Design review of a nanobody against a LysR family regulator

The starting design was a nanobody that lay across a largely helical surface of its target, a LysR family transcriptional regulator from Bacillota. All structures and binding effects described here were predicted by computation, and none was measured.

Target sequence, possibly a single domain: MELRQLSYFTTIVNEGNISQAAKKLNISQPPLSHQMKLLEAELGVTLFERGSRHIRLTPAGKTFYDRALAILDLSQTARTELTAQKQEIQGVVRLGIISSAVDL

Starting nanobody, numbered sequentially rather than by an antibody scheme: QVQLVESGGGLVQAGGSLRLSCAASGSISSIIVEGWYRQAPGKERELVAAILSEDGFTYYADSVKGRFTISRDNAKNTVYLQMNSLKPEDTAVYYCAALVRGRRSAYWGQGTQVTVSS

In CDR2, the binder's Leu52, Phe57 and Tyr59 gathered around target Ile71, while its Asp55 formed a salt bridge with target Arg67. Binder Val33 (CDR1), Tyr37 (framework) and Leu99 (CDR3) covered target Leu74. Further along that helix, framework Trp108 met target Ala78 and Glu81. Each trial was made from, and compared with, the best design so far, called the reference.

Trial 1 combined p.Gly35Asp in CDR1 with p.Phe57Leu and was predicted to weaken binding greatly. Gly35 had grazed target Leu74, and Phe57 had rested against target Leu43, Phe64, Arg67 and Ile71. The variant could not be placed reliably, so a cost from burying charge or losing the ring was only an inference.

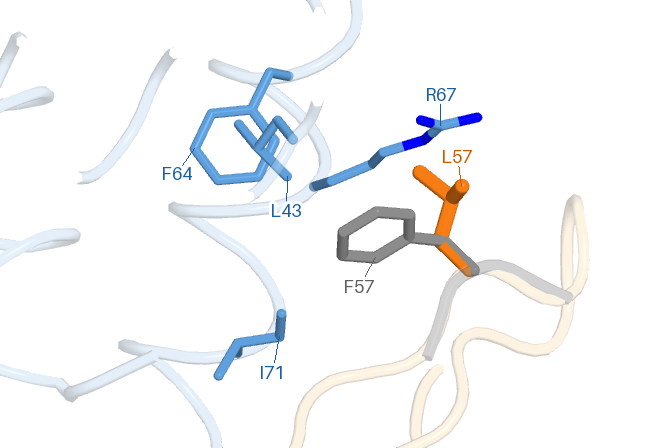
The site of p.Phe57Leu, overlaid on the reference pose, with the old side chain gray, the new one orange, and target Leu43, Phe64, Arg67 and Ile71 blue. Dashes in these pictures mark polar contacts in a single prediction; only those that persist from model to model count as bonds in the text.

Trial 2, p.Glu54Ser in CDR2 with p.Val100Leu in CDR3, gave a better predicted binder and became the reference. Neither position touched the target consistently before or after, so the contacts did not explain the gain.

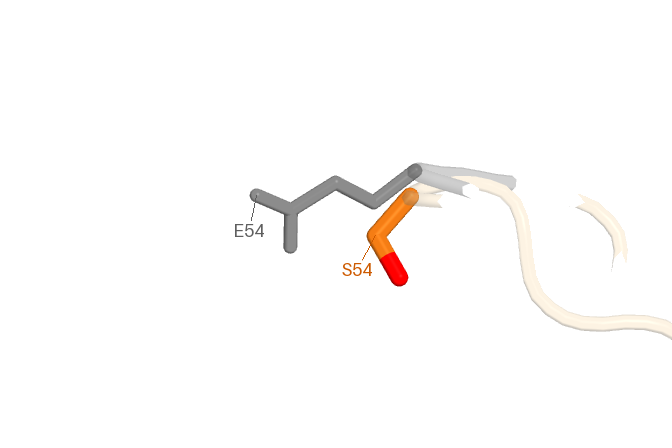
The site of p.Glu54Ser, with no target residue near enough to draw.

In trial 3, p.Leu52Phe, p.Asp55Glu and p.Leu99Phe were predicted to be very damaging. Glu55 kept the salt bridge, but Phe52 exchanged target Arg67 for Val102, and Phe99 exchanged target Asp73 for Thr77. The binder shifted, bringing its Ile32 against target Ile98 and Val102 and pairing its Arg101 with target Asp103. Meanwhile, Phe57 left target Leu43 and Phe64, and Tyr59 left target Leu3. The bulkier rings may have levered CDR2 out of place.

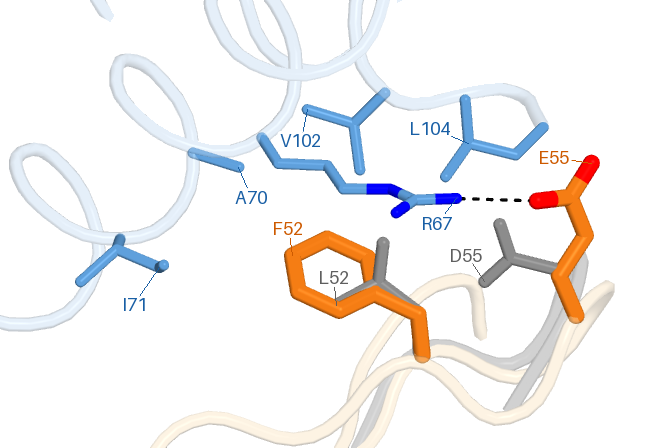
Substitutions p.Leu52Phe and p.Asp55Glu, with the old binder overlaid on the new pose, near target Arg67, Ala70, Ile71 and Val102.

Trial 4 paired p.Phe57Gln with p.Arg104Tyr in CDR3 and was predicted to diminish binding sharply. No dependable pose emerged. Binder Arg104 had only brushed target Thr77, so putting a polar amide in the largely hydrophobic site of Phe57 seemed the likelier cause.

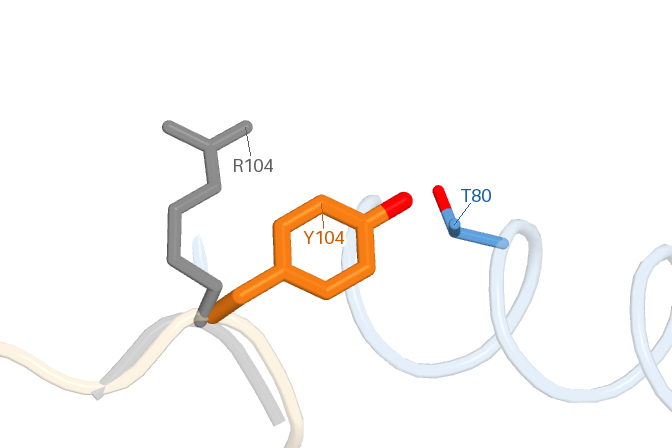
Substitution p.Arg104Tyr, overlaid on the reference pose, near target Thr80.

Trial 5 introduced p.Val33Trp, p.Leu99Gln and p.Arg104Ser, giving a far poorer predicted binder whose position was uncertain. Val33 and Leu99 had both touched target Leu74. Tryptophan may have crowded that patch, while glutamine would have offered it less nonpolar surface.

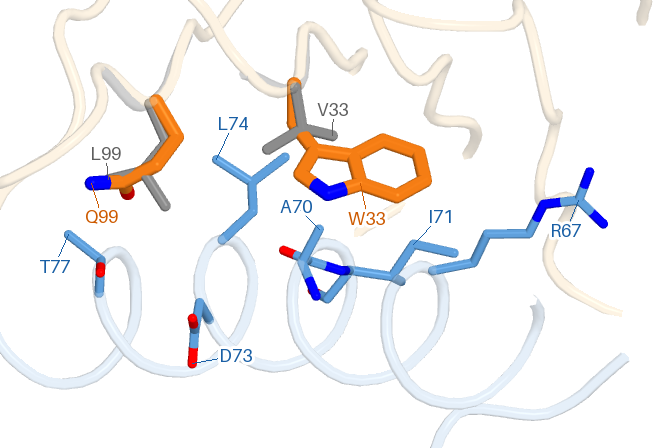
Substitutions p.Val33Trp and p.Leu99Gln, overlaid on the reference pose, near target Ala70, Ile71, Asp73 and Leu74.

In trial 6, p.Glu34Asp in CDR1 was predicted to be tolerated, with binding about the same, and the reference stayed. Both acids only skimmed target Leu74, which was consistent with length mattering little here.

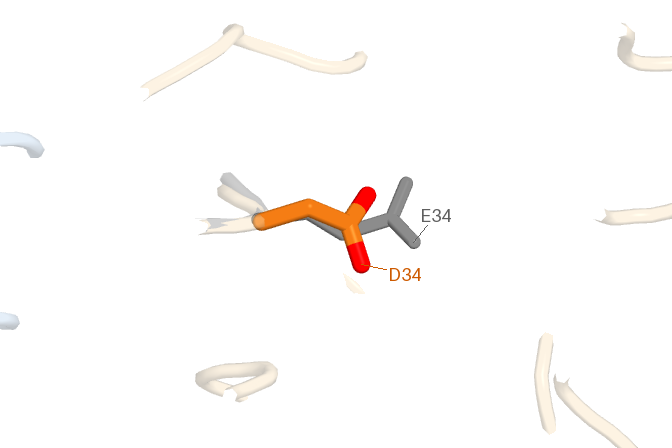
The site of p.Glu34Asp, with no target residue within drawing distance.

Trial 7, p.Phe57Ala with p.Tyr59Met, was predicted to weaken binding severely. Tyr59 had lain against target Met1, Leu3, Leu6 and Ile71, sharing the last with Phe57. The variant had no convincing pose, perhaps because removing both rings stripped away much of the CDR2 packing.

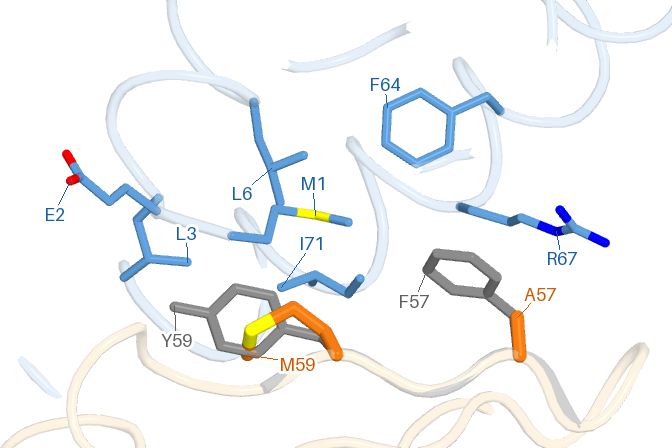
Substitutions p.Phe57Ala and p.Tyr59Met, overlaid on the reference pose, near target Met1, Leu3, Phe64 and Ile71.

With p.Val33Trp, p.Leu52Glu and p.Tyr59Phe, trial 8 produced a much poorer predicted binder that could not be positioned with confidence. Leu52 had covered target Arg67, Ala70 and Ile71. Glutamate might suit the arginine but hardly its nonpolar neighbours, although the added tryptophan or missing tyrosine hydroxyl could also have been responsible.

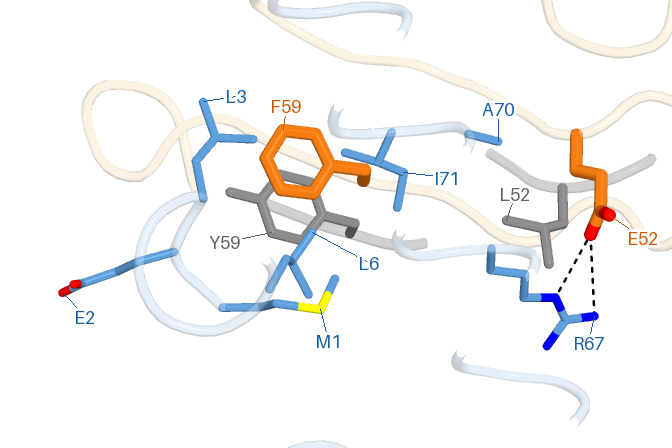
Substitutions p.Leu52Glu and p.Tyr59Phe near target Met1, Leu3, Arg67, Ala70 and Ile71.

Trial 9 combined p.Gly35Trp, p.Leu52Met and p.Tyr59Met and was predicted to be highly damaging. Its contacts remained uncertain. There may have been no room for tryptophan near target Leu74, and flexible methionines may have fitted target Ile71 less snugly than leucine and tyrosine had.

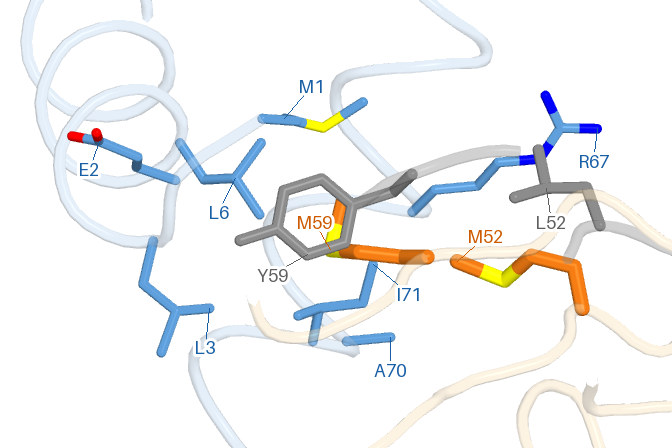
Substitutions p.Leu52Met and p.Tyr59Met beside target Met1, Leu3, Arg67, Ala70 and Ile71.

In trial 10, p.Gly35Lys and p.Leu99Tyr were predicted to diminish binding greatly, leaving no trustworthy pose. Leu99 had sat against target Asp73 and Leu74, with Gly35 just reaching the latter. Both substitutions added bulk and polarity around that leucine, plausibly disrupting its packing.

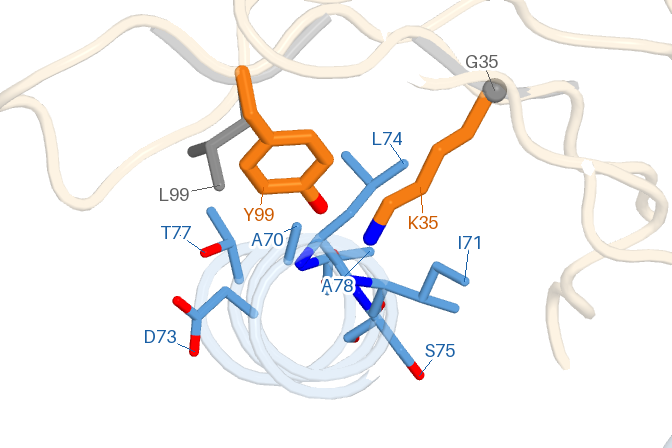
Substitutions p.Gly35Lys and p.Leu99Tyr, overlaid on the reference pose, near target Asp73, Leu74 and Thr77.

Trial 11 brought together p.Ile32Lys and p.Val33Ile in CDR1 with p.Arg101Lys in CDR3, and was predicted to strengthen binding. All were carried forward. Where Ile32 had made no lasting contact, Lys32 touched target Ala70 and formed a salt bridge with target Asp73. Ile33, one carbon larger than valine, kept target Leu74 and added Ala70 and Ile71. Binder position 101 still lacked a stable contact. The new charge pair and fuller packing probably outweighed a lost backbone hydrogen bond between binder Tyr60 and target Met1, though no substitution was tested alone.

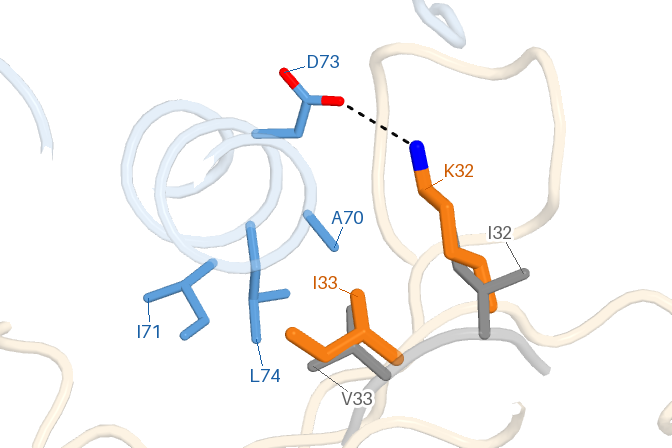
Substitutions p.Ile32Lys and p.Val33Ile near target Ala70, Ile71, Asp73 and Leu74.

Trial 12, comprising p.Lys32Arg, p.Asp55Asn and the CDR3 substitution p.Ala106Leu, was a far poorer predicted binder than the new reference. Arg32 retained the lysine's contacts, Leu106 covered more of the helix, and Tyr59 regained target Leu6. However, neutral Asn55 lost the salt bridge to target Arg67, and Leu52 slipped off target Ile71. Those losses may have dominated.

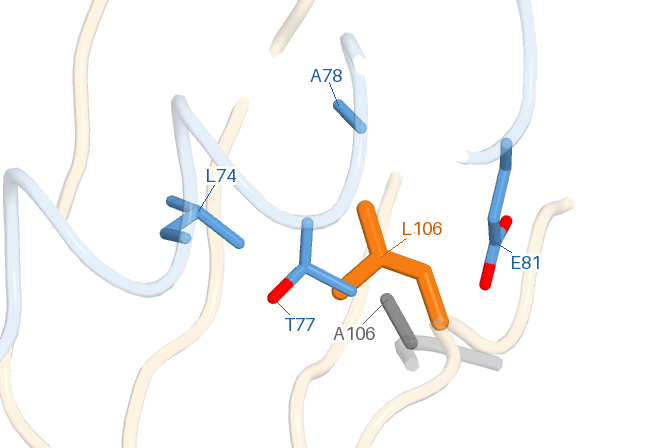
Substitution p.Ala106Leu near target Leu74, Thr77, Ala78 and Glu81.

In trial 13, p.Phe57Asn and p.Tyr59Arg were predicted to weaken binding drastically. No reliable arrangement was found. A polar amide and a charged side chain were presumably poor replacements for rings that had covered target Leu3, Phe64 and Ile71.

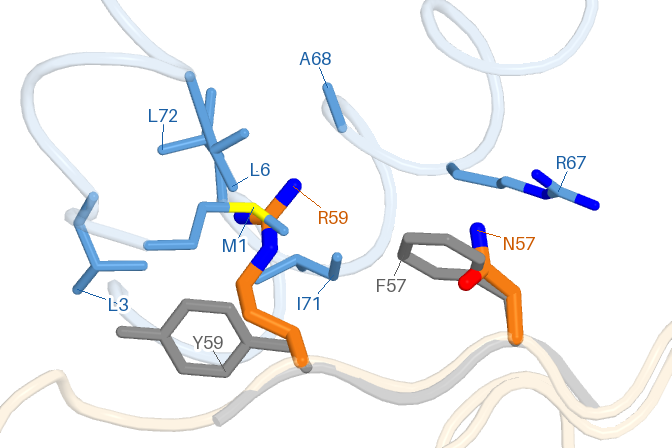
Substitutions p.Phe57Asn and p.Tyr59Arg, overlaid on the reference pose, near target Met1, Leu3, Arg67 and Ile71.

Trial 14 paired p.Asp55Gly with p.Leu99Phe and was predicted to be severely damaging, with the pose left in doubt. Glycine removed the charged partner of target Arg67, and phenylalanine may have been too broad for the leucine's place against target Asp73 and Leu74.

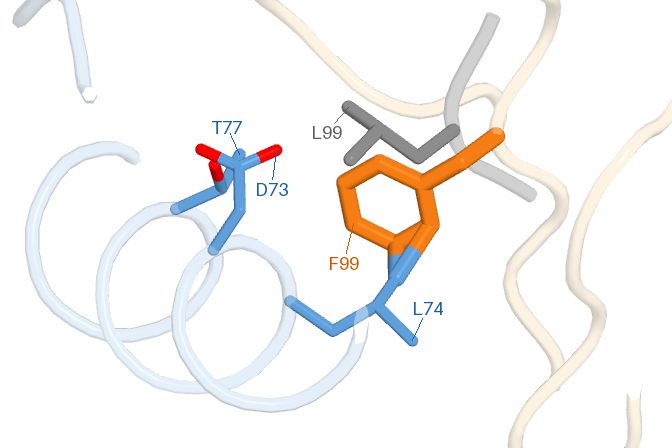
Substitution p.Leu99Phe near target Asp73, Leu74 and Thr77.

Together, p.Ile33Ala, p.Asp55Gly and p.Arg104Ser in trial 15 were predicted to diminish binding steeply. The variant's placement was unreliable, but alanine was unlikely to span target Ala70, Ile71 and Leu74 as isoleucine had, and glycine again offered target Arg67 no charge.

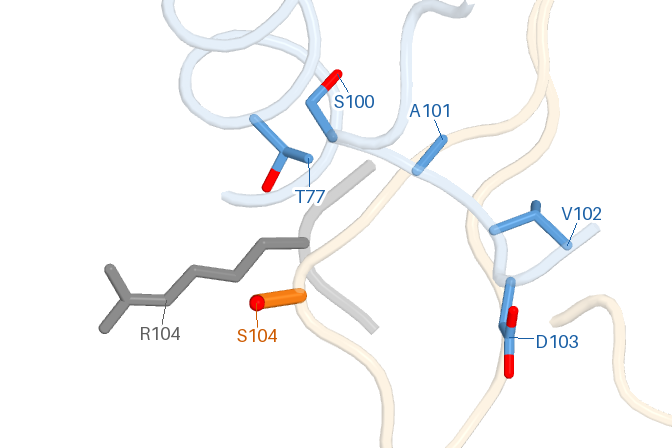
Substitution p.Arg104Ser near target Thr77, Ser100, Ala101, Val102 and Asp103.

Trial 16 made p.Ala106Leu alone, was predicted to boost binding, and became the reference. Ala106 had touched only target Thr77. Leu106 also reached target Leu74, Ala78 and Glu81, with a backbone hydrogen bond to the last, apparently filling spare room along the helix. This suggested that the loss in trial 12 came from p.Asp55Asn, p.Lys32Arg or both, with the broken salt bridge the stronger suspect.

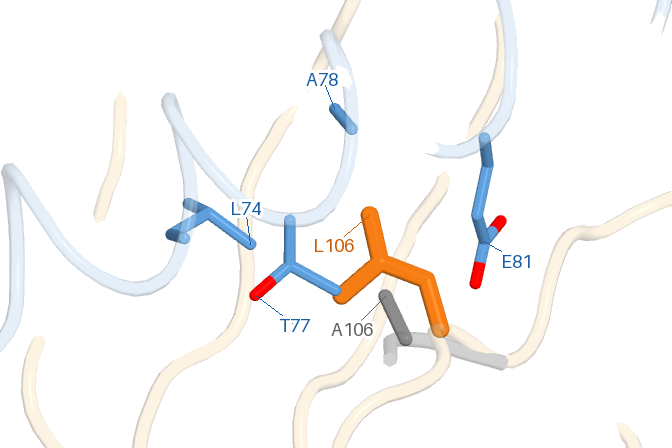
Substitution p.Ala106Leu beside target Leu74, Thr77, Ala78 and Glu81.

The design from trial 16 was the best overall, a far better predicted binder than the start, with a confidently modelled interface. It carried p.Ile32Lys, p.Val33Ile, p.Glu54Ser, p.Val100Leu, p.Arg101Lys and p.Ala106Leu.

Final sequence: QVQLVESGGGLVQAGGSLRLSCAASGSISSIKIEGWYRQAPGKERELVAAILSSDGFTYYADSVKGRFTISRDNAKNTVYLQMNSLKPEDTAVYYCAALLKGRRSLYWGQGTQVTVSS

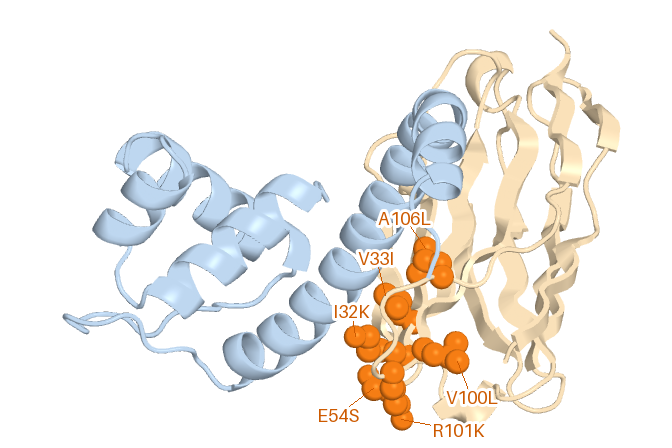
The whole final complex, with the target pale blue, the binder pale orange, and side chains that differ from the start as orange spheres.

The predictions favored close hydrophobic coverage of the target helix from Ala70 to Ala78, especially Ile71 and Leu74. The binder supplied this through aliphatic Ile33, Leu52, Leu99 and Leu106 and aromatic Tyr37, Phe57, Tyr59 and Trp108. Around that core they favored complementary charges, with binder Lys32 facing target Asp73 and binder Asp55 facing target Arg67. Framework Glu44 and Lys65, never varied, also paired with target Lys86 and Glu42, respectively.

The predictions disfavored designs that lost the rings at binder positions 57 and 59, neutralized Asp55, replaced Gly35 with bulky or charged residues, or put rings at 33 or rings and polar groups at 52 or 99. These cautions all came from combined substitutions, so the blame at any one position remained uncertain. The most promising pattern was to preserve the aromatic core and its flanking salt bridges while modestly enlarging aliphatic side chains where the helix left room.